Tuning an antibody against an Edwardsiella ABM domain protein

The starting design is an antibody Fv that sits across a largely helical patch on an ABM domain-containing protein from Edwardsiella. Every pose and outcome here comes from structure prediction, and none has been measured.

Target: MINLTATFTAKKGKEIMLRDILLKMVKVSRAEPGCVRYFLYEDSLHPHVLVFQEQFIDQVAFDHHCKMPYFISLLNEITGIVEKAPEIQFLKQIEPIS

Starting design: VH: EVQLQQSGPELVQPGASVKISCKTSGYSIEIQMMHWVKQSHGKSLEWIGGIVVLVNIISYKQSFKDKATLTVDKSSSTAYMELNSLTSEDSAVYYCATNGPAYWGQGTLVTVSA VL: DILLTQSPAILSVSPGERVSFSCRASQSVGKYLHWFQQRINGSPRLLIEYISDLESGIPSRFSGSGSGTDFTLTINSVESEDIADYYCQQRFSDVQTFGSGTKLEIK

Folding the sequences together gives this model.
Amino acid sequence: MINLTATFTAKKGKEIMLRDILLKMVKVSRAEPGCVRYFLYEDSLHPHVLVFQEQFIDQVAFDHHCKMPYFISLLNEITGIVEKAPEIQFLKQIEPIS
Amino acid sequence: EVQLQQSGPELVQPGASVKISCKTSGYSIEIQMMHWVKQSHGKSLEWIGGIVVLVNIISYKQSFKDKATLTVDKSSSTAYMELNSLTSEDSAVYYCATNGPAYWGQGTLVTVSA
Amino acid sequence: DILLTQSPAILSVSPGERVSFSCRASQSVGKYLHWFQQRINGSPRLLIEYISDLESGIPSRFSGSGSGTDFTLTINSVESEDIADYYCQQRFSDVQTFGSGTKLEIK
């Protein structure tokens, strides 16, 4: 399993535009055979901060997602709209000791 | 303003390697796909490959998989392409380019001597 | 690889005429079809993105249309500065490809 968050920070006045751009990713990403979870969240206190929670079955599935034409289009569309490069955090699931 | 500045022309011997640089300015390289394109004299454009910088994922045209190696140094905002085992068929102008906004470097002439 | 076939290889027209460039893909590329101009001794320049989206700074006499596998670039009224090679490109596949190009000549 590949688990990650992707955090996007909108420039002042670009918050709605960024949200609309990022929402386009949700349905097409969920339709990928290797996509397990794909959710878009807004930070509860900072509406200019948007976060994807993503899960893919393996590295091949994640690489496939990143090669999709709509992924590349997203990177083009956010140019000039985000304050900084999106922050990608890869996560390892931790389980309680049993 | 966005600029892609490529390294200067190369005159090289057959069998050698060359590394072409593409320094970017005026935008964040991190959210770009950086491409490389070959154009032999009087011929059309041939896509070599690209790197999705944000996630460091590379795609190559099959004919270039063993010829070209693409890298990016984020700290210097510079993309690189290394061409190995050069032959006269590798003599061409090589361009770097972005997907968005679609900016192109000025081209780097590589001449492989006979 | 997705083959892009451009026709004709050369277009020769008079100033002020309307001209159209054809690009045909070997399979559907959705909206991921783009058009470039390359003047002599110049780098390629993006004209149109996503079939019909005119790039900033490109004159409105340029337009794009098509869907699926058949695409057209049109110059409504050709000007002398439009002398160039024109290429289509697909970005649908992770392996991108260009068409062979069409040369525009002004008589």

Residues are numbered sequentially along each chain. VH I31 and L54 rest around target P86, VH V55 and I57 meet target C66, and VH M33, V52 and N99 gather at target I72. Hydrogen bonds link VH Q32 to target T79, the VH G100 backbone to target N76, and VL Y50 to target S73. VL Y32 lies against target P69, and VL D94 forms a salt bridge with target K67. Each design is compared with its parent, the best design so far.

The model suggests that VH Q32M leaves affinity lower than before. Glutamine's amide hydrogen-bonds to target T79, while methionine finds no lasting partner, and the backbone bond to target N76 also disappears. This spot seems to need a polar group.

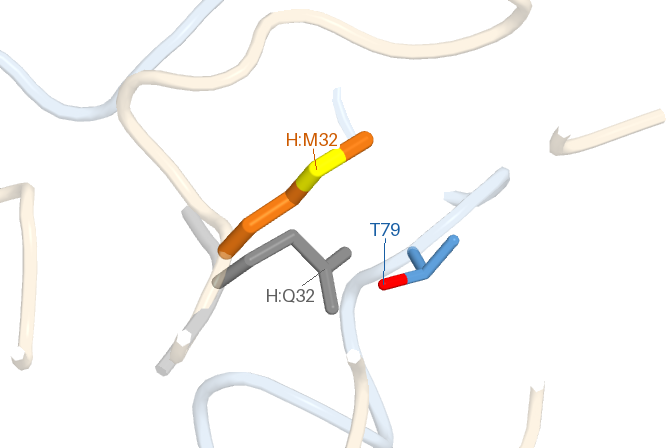
VH Q32M beside target T79, with the old side chain in gray, the new one in orange and the target in blue. These views use one predicted model apiece and draw its polar contacts as dashes; the text counts only contacts that most of the models share.

With VH I31V, I57V and S59K, the predicted interface is far worse than the parent's. No reliable pose emerges, so the new contacts are unknown. Shortening two packed isoleucines may hurt, as may a positive charge near target K67, but their effects cannot be separated.

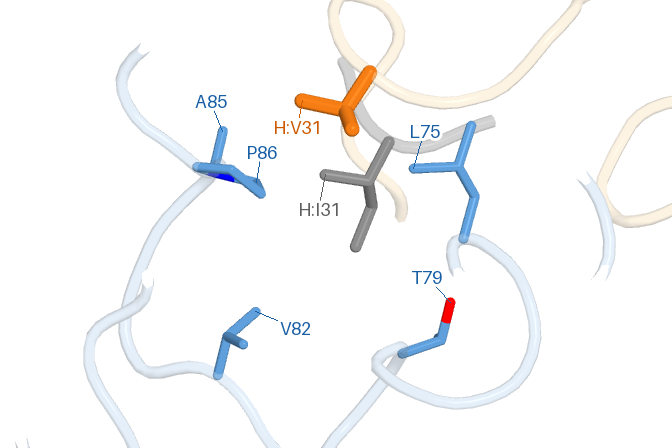
VH I31V laid onto the parent's pose, near target T79, A85 and P86.

The binder with VH L54Y is predicted to underperform the parent by a wide margin. Tyrosine keeps leucine's contacts with target P86 and I88 and adds F71 and L75. However, VH I31 leaves target T79 and VH V52 leaves target I72, so the larger ring may fit only by shifting its neighbors.

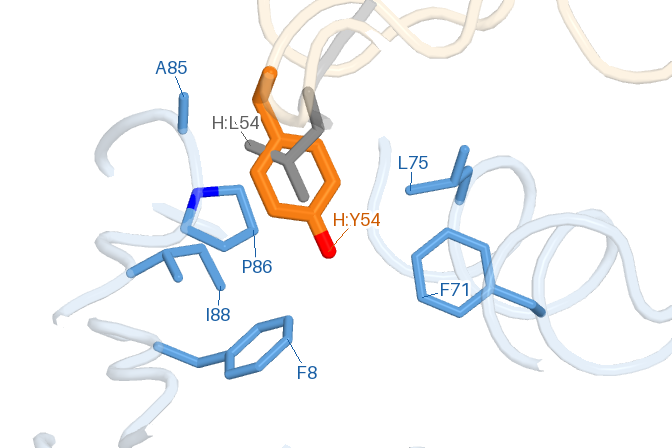
VH L54Y among target F71, L75, P86 and I88.

The variant with VH Q32F, VL Y50R and VL D94N is expected to bind less tightly than the parent. Phenylalanine loses the hydrogen bond to target T79, arginine only grazes target S73, and asparagine touches target K67 without the charge for a salt bridge. Any of these polar losses could contribute.

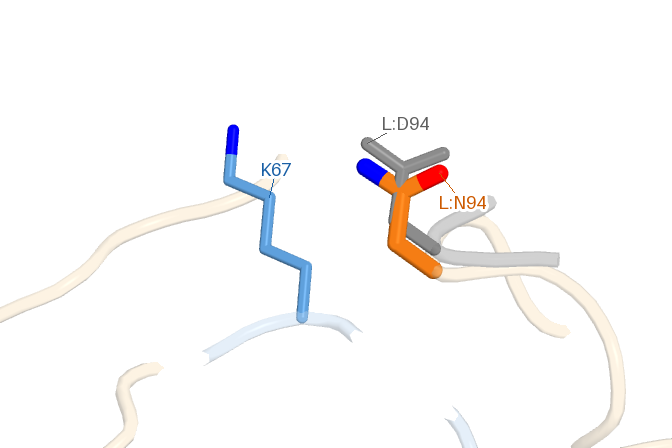
VL D94N beside target K67.

VH S59Y leaves modelled affinity far lower than before. Serine hardly reaches target K67, whereas tyrosine lies against it. VH I57 loses its own contact with that lysine, and some packing on target I72 and T79 goes too, which suggests that the ring crowds the existing fit.

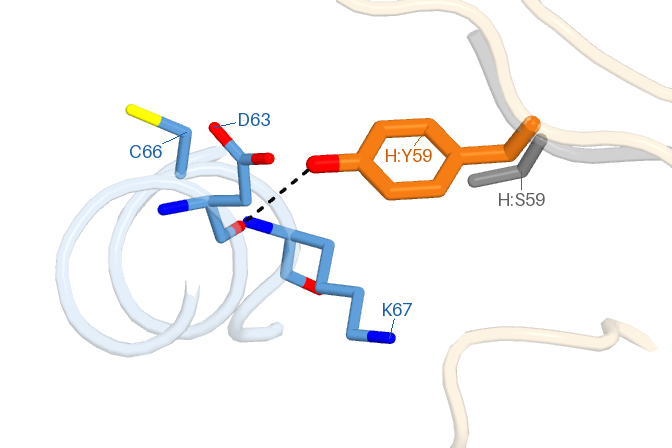
VH S59Y near target D63, C66 and K67.

For VH Q32L, N99G and G100R, the computed interface is much poorer than the parent's. Leucine cannot hydrogen-bond to target T79, glycine gives up asparagine's contact with target I72, and arginine merely brushes target N76, where there was a backbone bond. Nothing appears to replace what is lost.

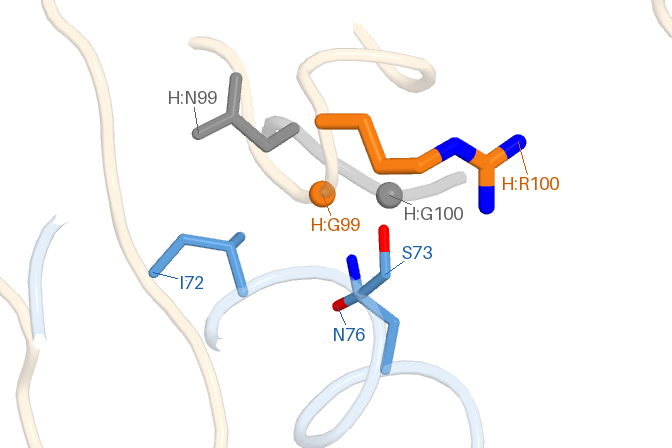
VH G100R and N99G near target I72, S73 and N76, with the parent laid onto the new pose.

The binder with VH P101F roughly matches the parent in the prediction. Proline only skims target T79, and phenylalanine makes no stable contact, so the position seems peripheral. Packing elsewhere shifts with no clear benefit, and the mutation is not kept.

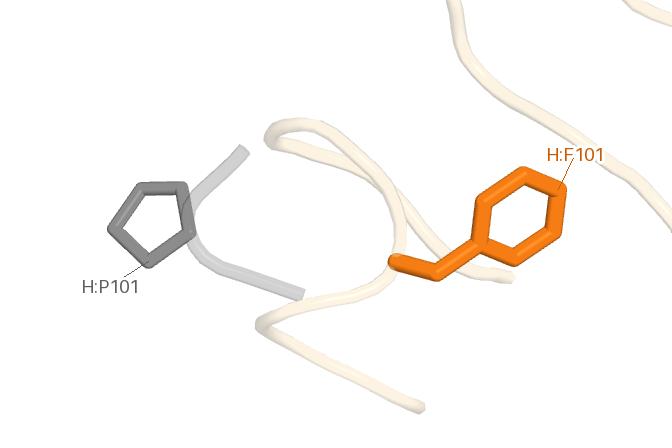
VH P101F, with the parent laid onto the new pose.

The complex with VH E30T, S59E and G100N is predicted to be less tight than the parent's. Threonine still touches target A85, and the new asparagine makes backbone hydrogen bonds with target N76 and T79. Glutamate gains a salt bridge to target K67 as VL D94 loses its own, so that apparent gain may be only a trade.

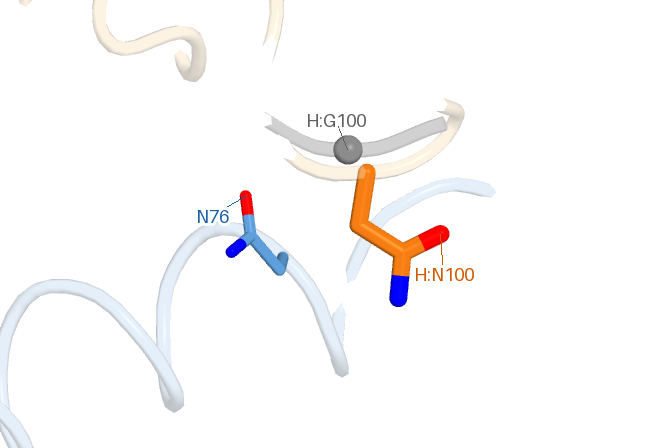
VH G100N beside target N76.

The model suggests that VH V55Q, VH I57V and VL F92M together leave affinity far lower. VH V57 keeps the same partners, and VL position 92 still scarcely meets target P69. Glutamine puts a polar amide among target F62, C66 and F71, a plausible cost in such an oily spot, though this design does not isolate it.

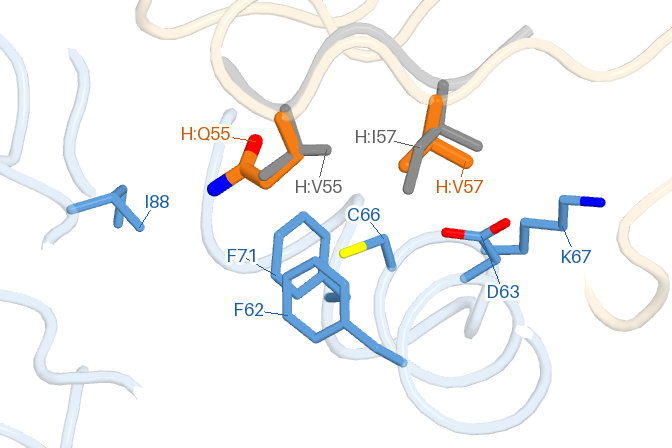
VH I57V and V55Q near target F62, D63, C66, K67 and F71.

With VH V55F, N99G and G100R, the predicted interface falls well short of the parent's. Phenylalanine reaches beyond valine's partners to target F71, I88 and F90. Arginine rests on target N76 without the old backbone bond, and contacts with target I72 thin out. Excess bulk in either loop could be responsible.

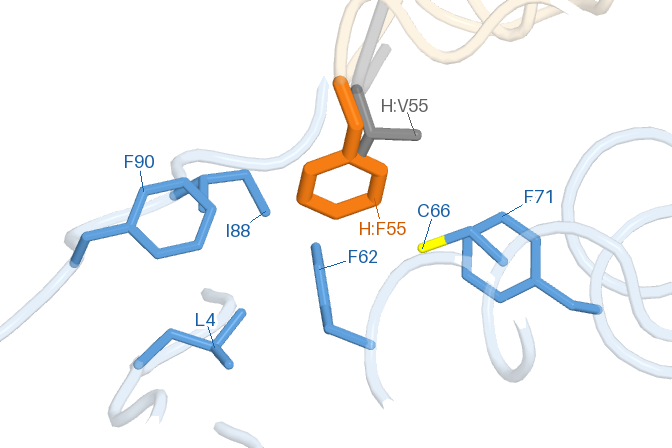
VH V55F among target F62, C66, F71, I88 and F90.

The binder with VH V55I is expected to underperform the parent badly. Isoleucine keeps target C66 and exchanges F62 for F71, while VH V52 leaves target I72. Space here may be tight, but the contacts do not explain so large a drop from one extra carbon.

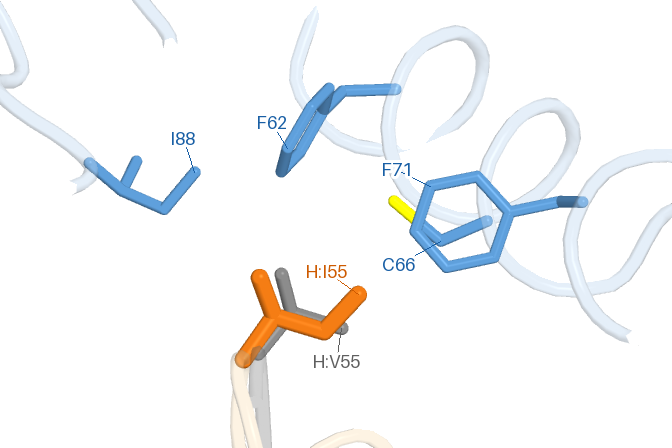
VH V55I near target F62, C66 and F71.

The VL D94E variant is predicted to bind more tightly than the parent. Both acids touch target K67 and form a salt bridge with it. Glutamate's longer reach may give a more comfortable geometry, although the contacts alone do not show why it helps. The gain comes even as VH V52 and N99 slip off target I72. This design becomes the parent.

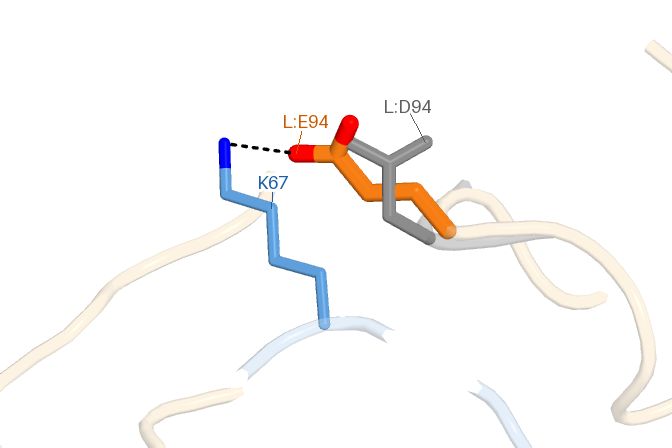
VL D94E beside target K67.

Adding VH N99G, VH G100T and VL R91A leaves modelled affinity higher than before. None of the new residues does more than graze the target, and the backbone bond to target N76 is gone. Instead, VH Q32 hydrogen-bonds to N76 and leans on target T79, while VH I31 gains target L75. VH M33 and V55 let go of target I72 and F62, respectively. The mutations may let the loops settle differently, and all three carry forward in the new parent.

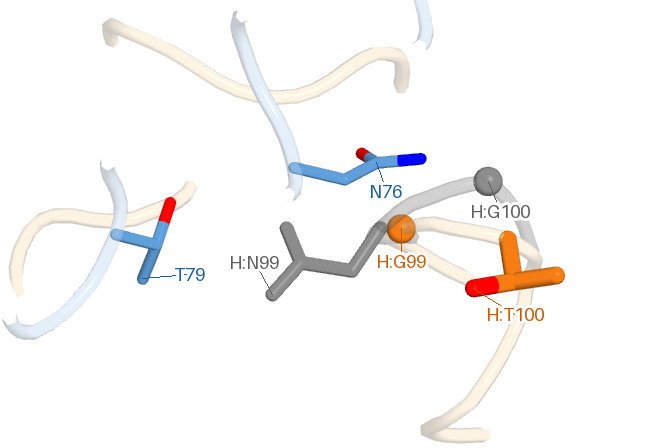
VH N99G and G100T near target N76 and T79.

For VH L54Y, VL Y32N and VL Y50P, the computed interface is far worse than the new parent's. The VH tyrosine again reaches target F71 and L75, a change that was costly alone. Removing the VL tyrosines also gives up their hold on target P69 and S73, which may add to the damage.

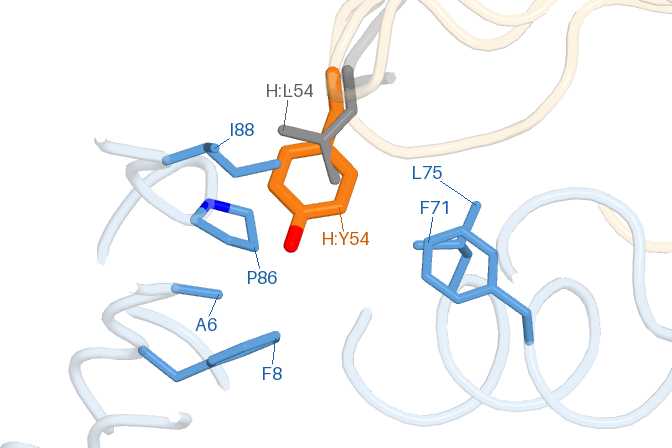
VH L54Y among target F8, F71, L75, P86 and I88.

The binder with VH L54V is predicted to be about level with the parent. Valine keeps target P86 and swaps I88 for L75, so a smaller aliphatic side chain seems acceptable. The parent stays as it is.

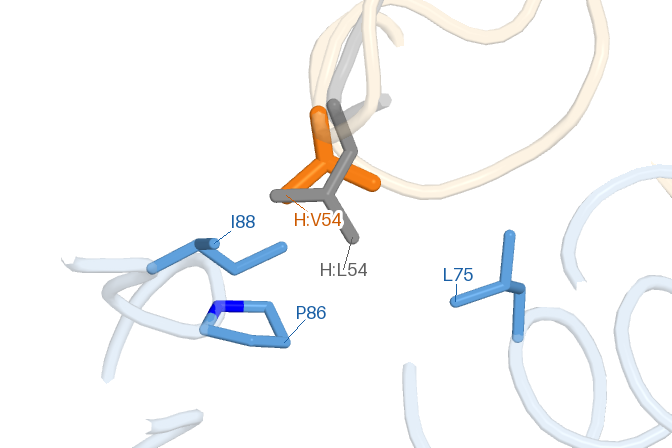
VH L54V near target L75, P86 and I88.

The VH I31V variant is expected to bind about as tightly as the parent. Valine retains target L75, A85 and P86 but loses I78, and VH Q32 loses its bond to target N76. Neither lost contact appears essential, and the mutation is not kept.

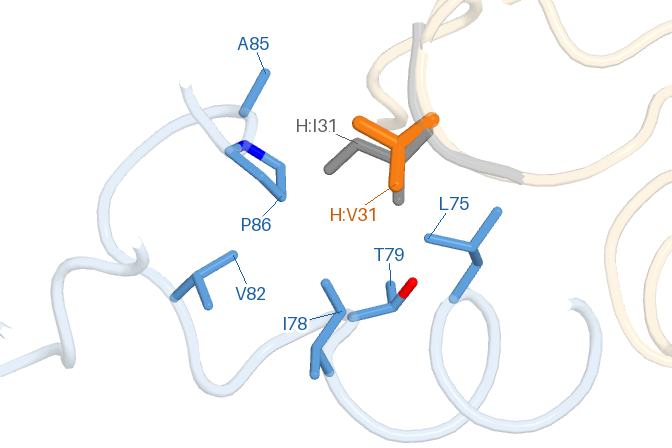
VH I31V among target L75, I78, A85 and P86.

The best design overall carries VH N99G, VH G100T, VL R91A and VL D94E. Its modelled interface is confident, and it is predicted to bind far better than the start.

Final design: VH: EVQLQQSGPELVQPGASVKISCKTSGYSIEIQMMHWVKQSHGKSLEWIGGIVVLVNIISYKQSFKDKATLTVDKSSSTAYMELNSLTSEDSAVYYCATGTPAYWGQGTLVTVSA VL: DILLTQSPAILSVSPGERVSFSCRASQSVGKYLHWFQQRINGSPRLLIEYISDLESGIPSRFSGSGSGTDFTLTINSVESEDIADYYCQQAFSEVQTFGSGTKLEIK

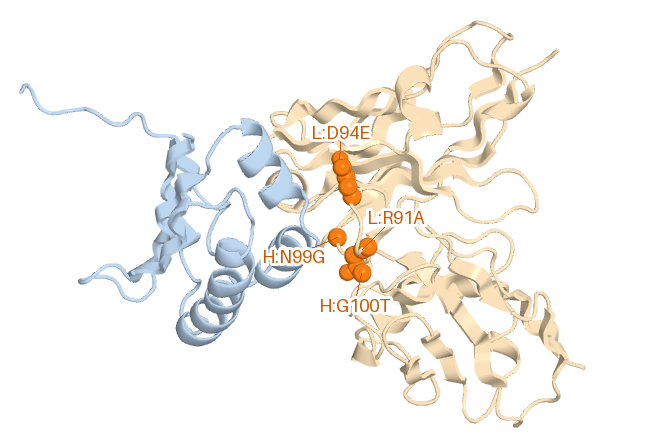
The final complex, with the target in pale blue, the binder in pale orange and the mutated side chains as orange spheres.

Against this target, the predictions favor an interface carried by modest aliphatic side chains: VH I31 and L54 around target P86, and VH V55 and I57 around target C66. Valine is tolerated at VH 31 and 54, while VH 55 fares poorly even with isoleucine. Around that core, they favor glutamine at VH 32 for target N76 and T79, and glutamate at VL 94 for target K67. The best design also keeps aromatic VL Y32 and F92 on target P69 and VL Y50 on target S73. VH G99, VH T100 and VL A91 are supported only as a set.

The predictions argue against tyrosine at VH 54 or 59 and against a nonpolar residue at VH 32. Both designs with arginine at VH 100 also fare poorly, though each has other mutations. A larger side chain often touches more of this target while the predicted binding gets worse.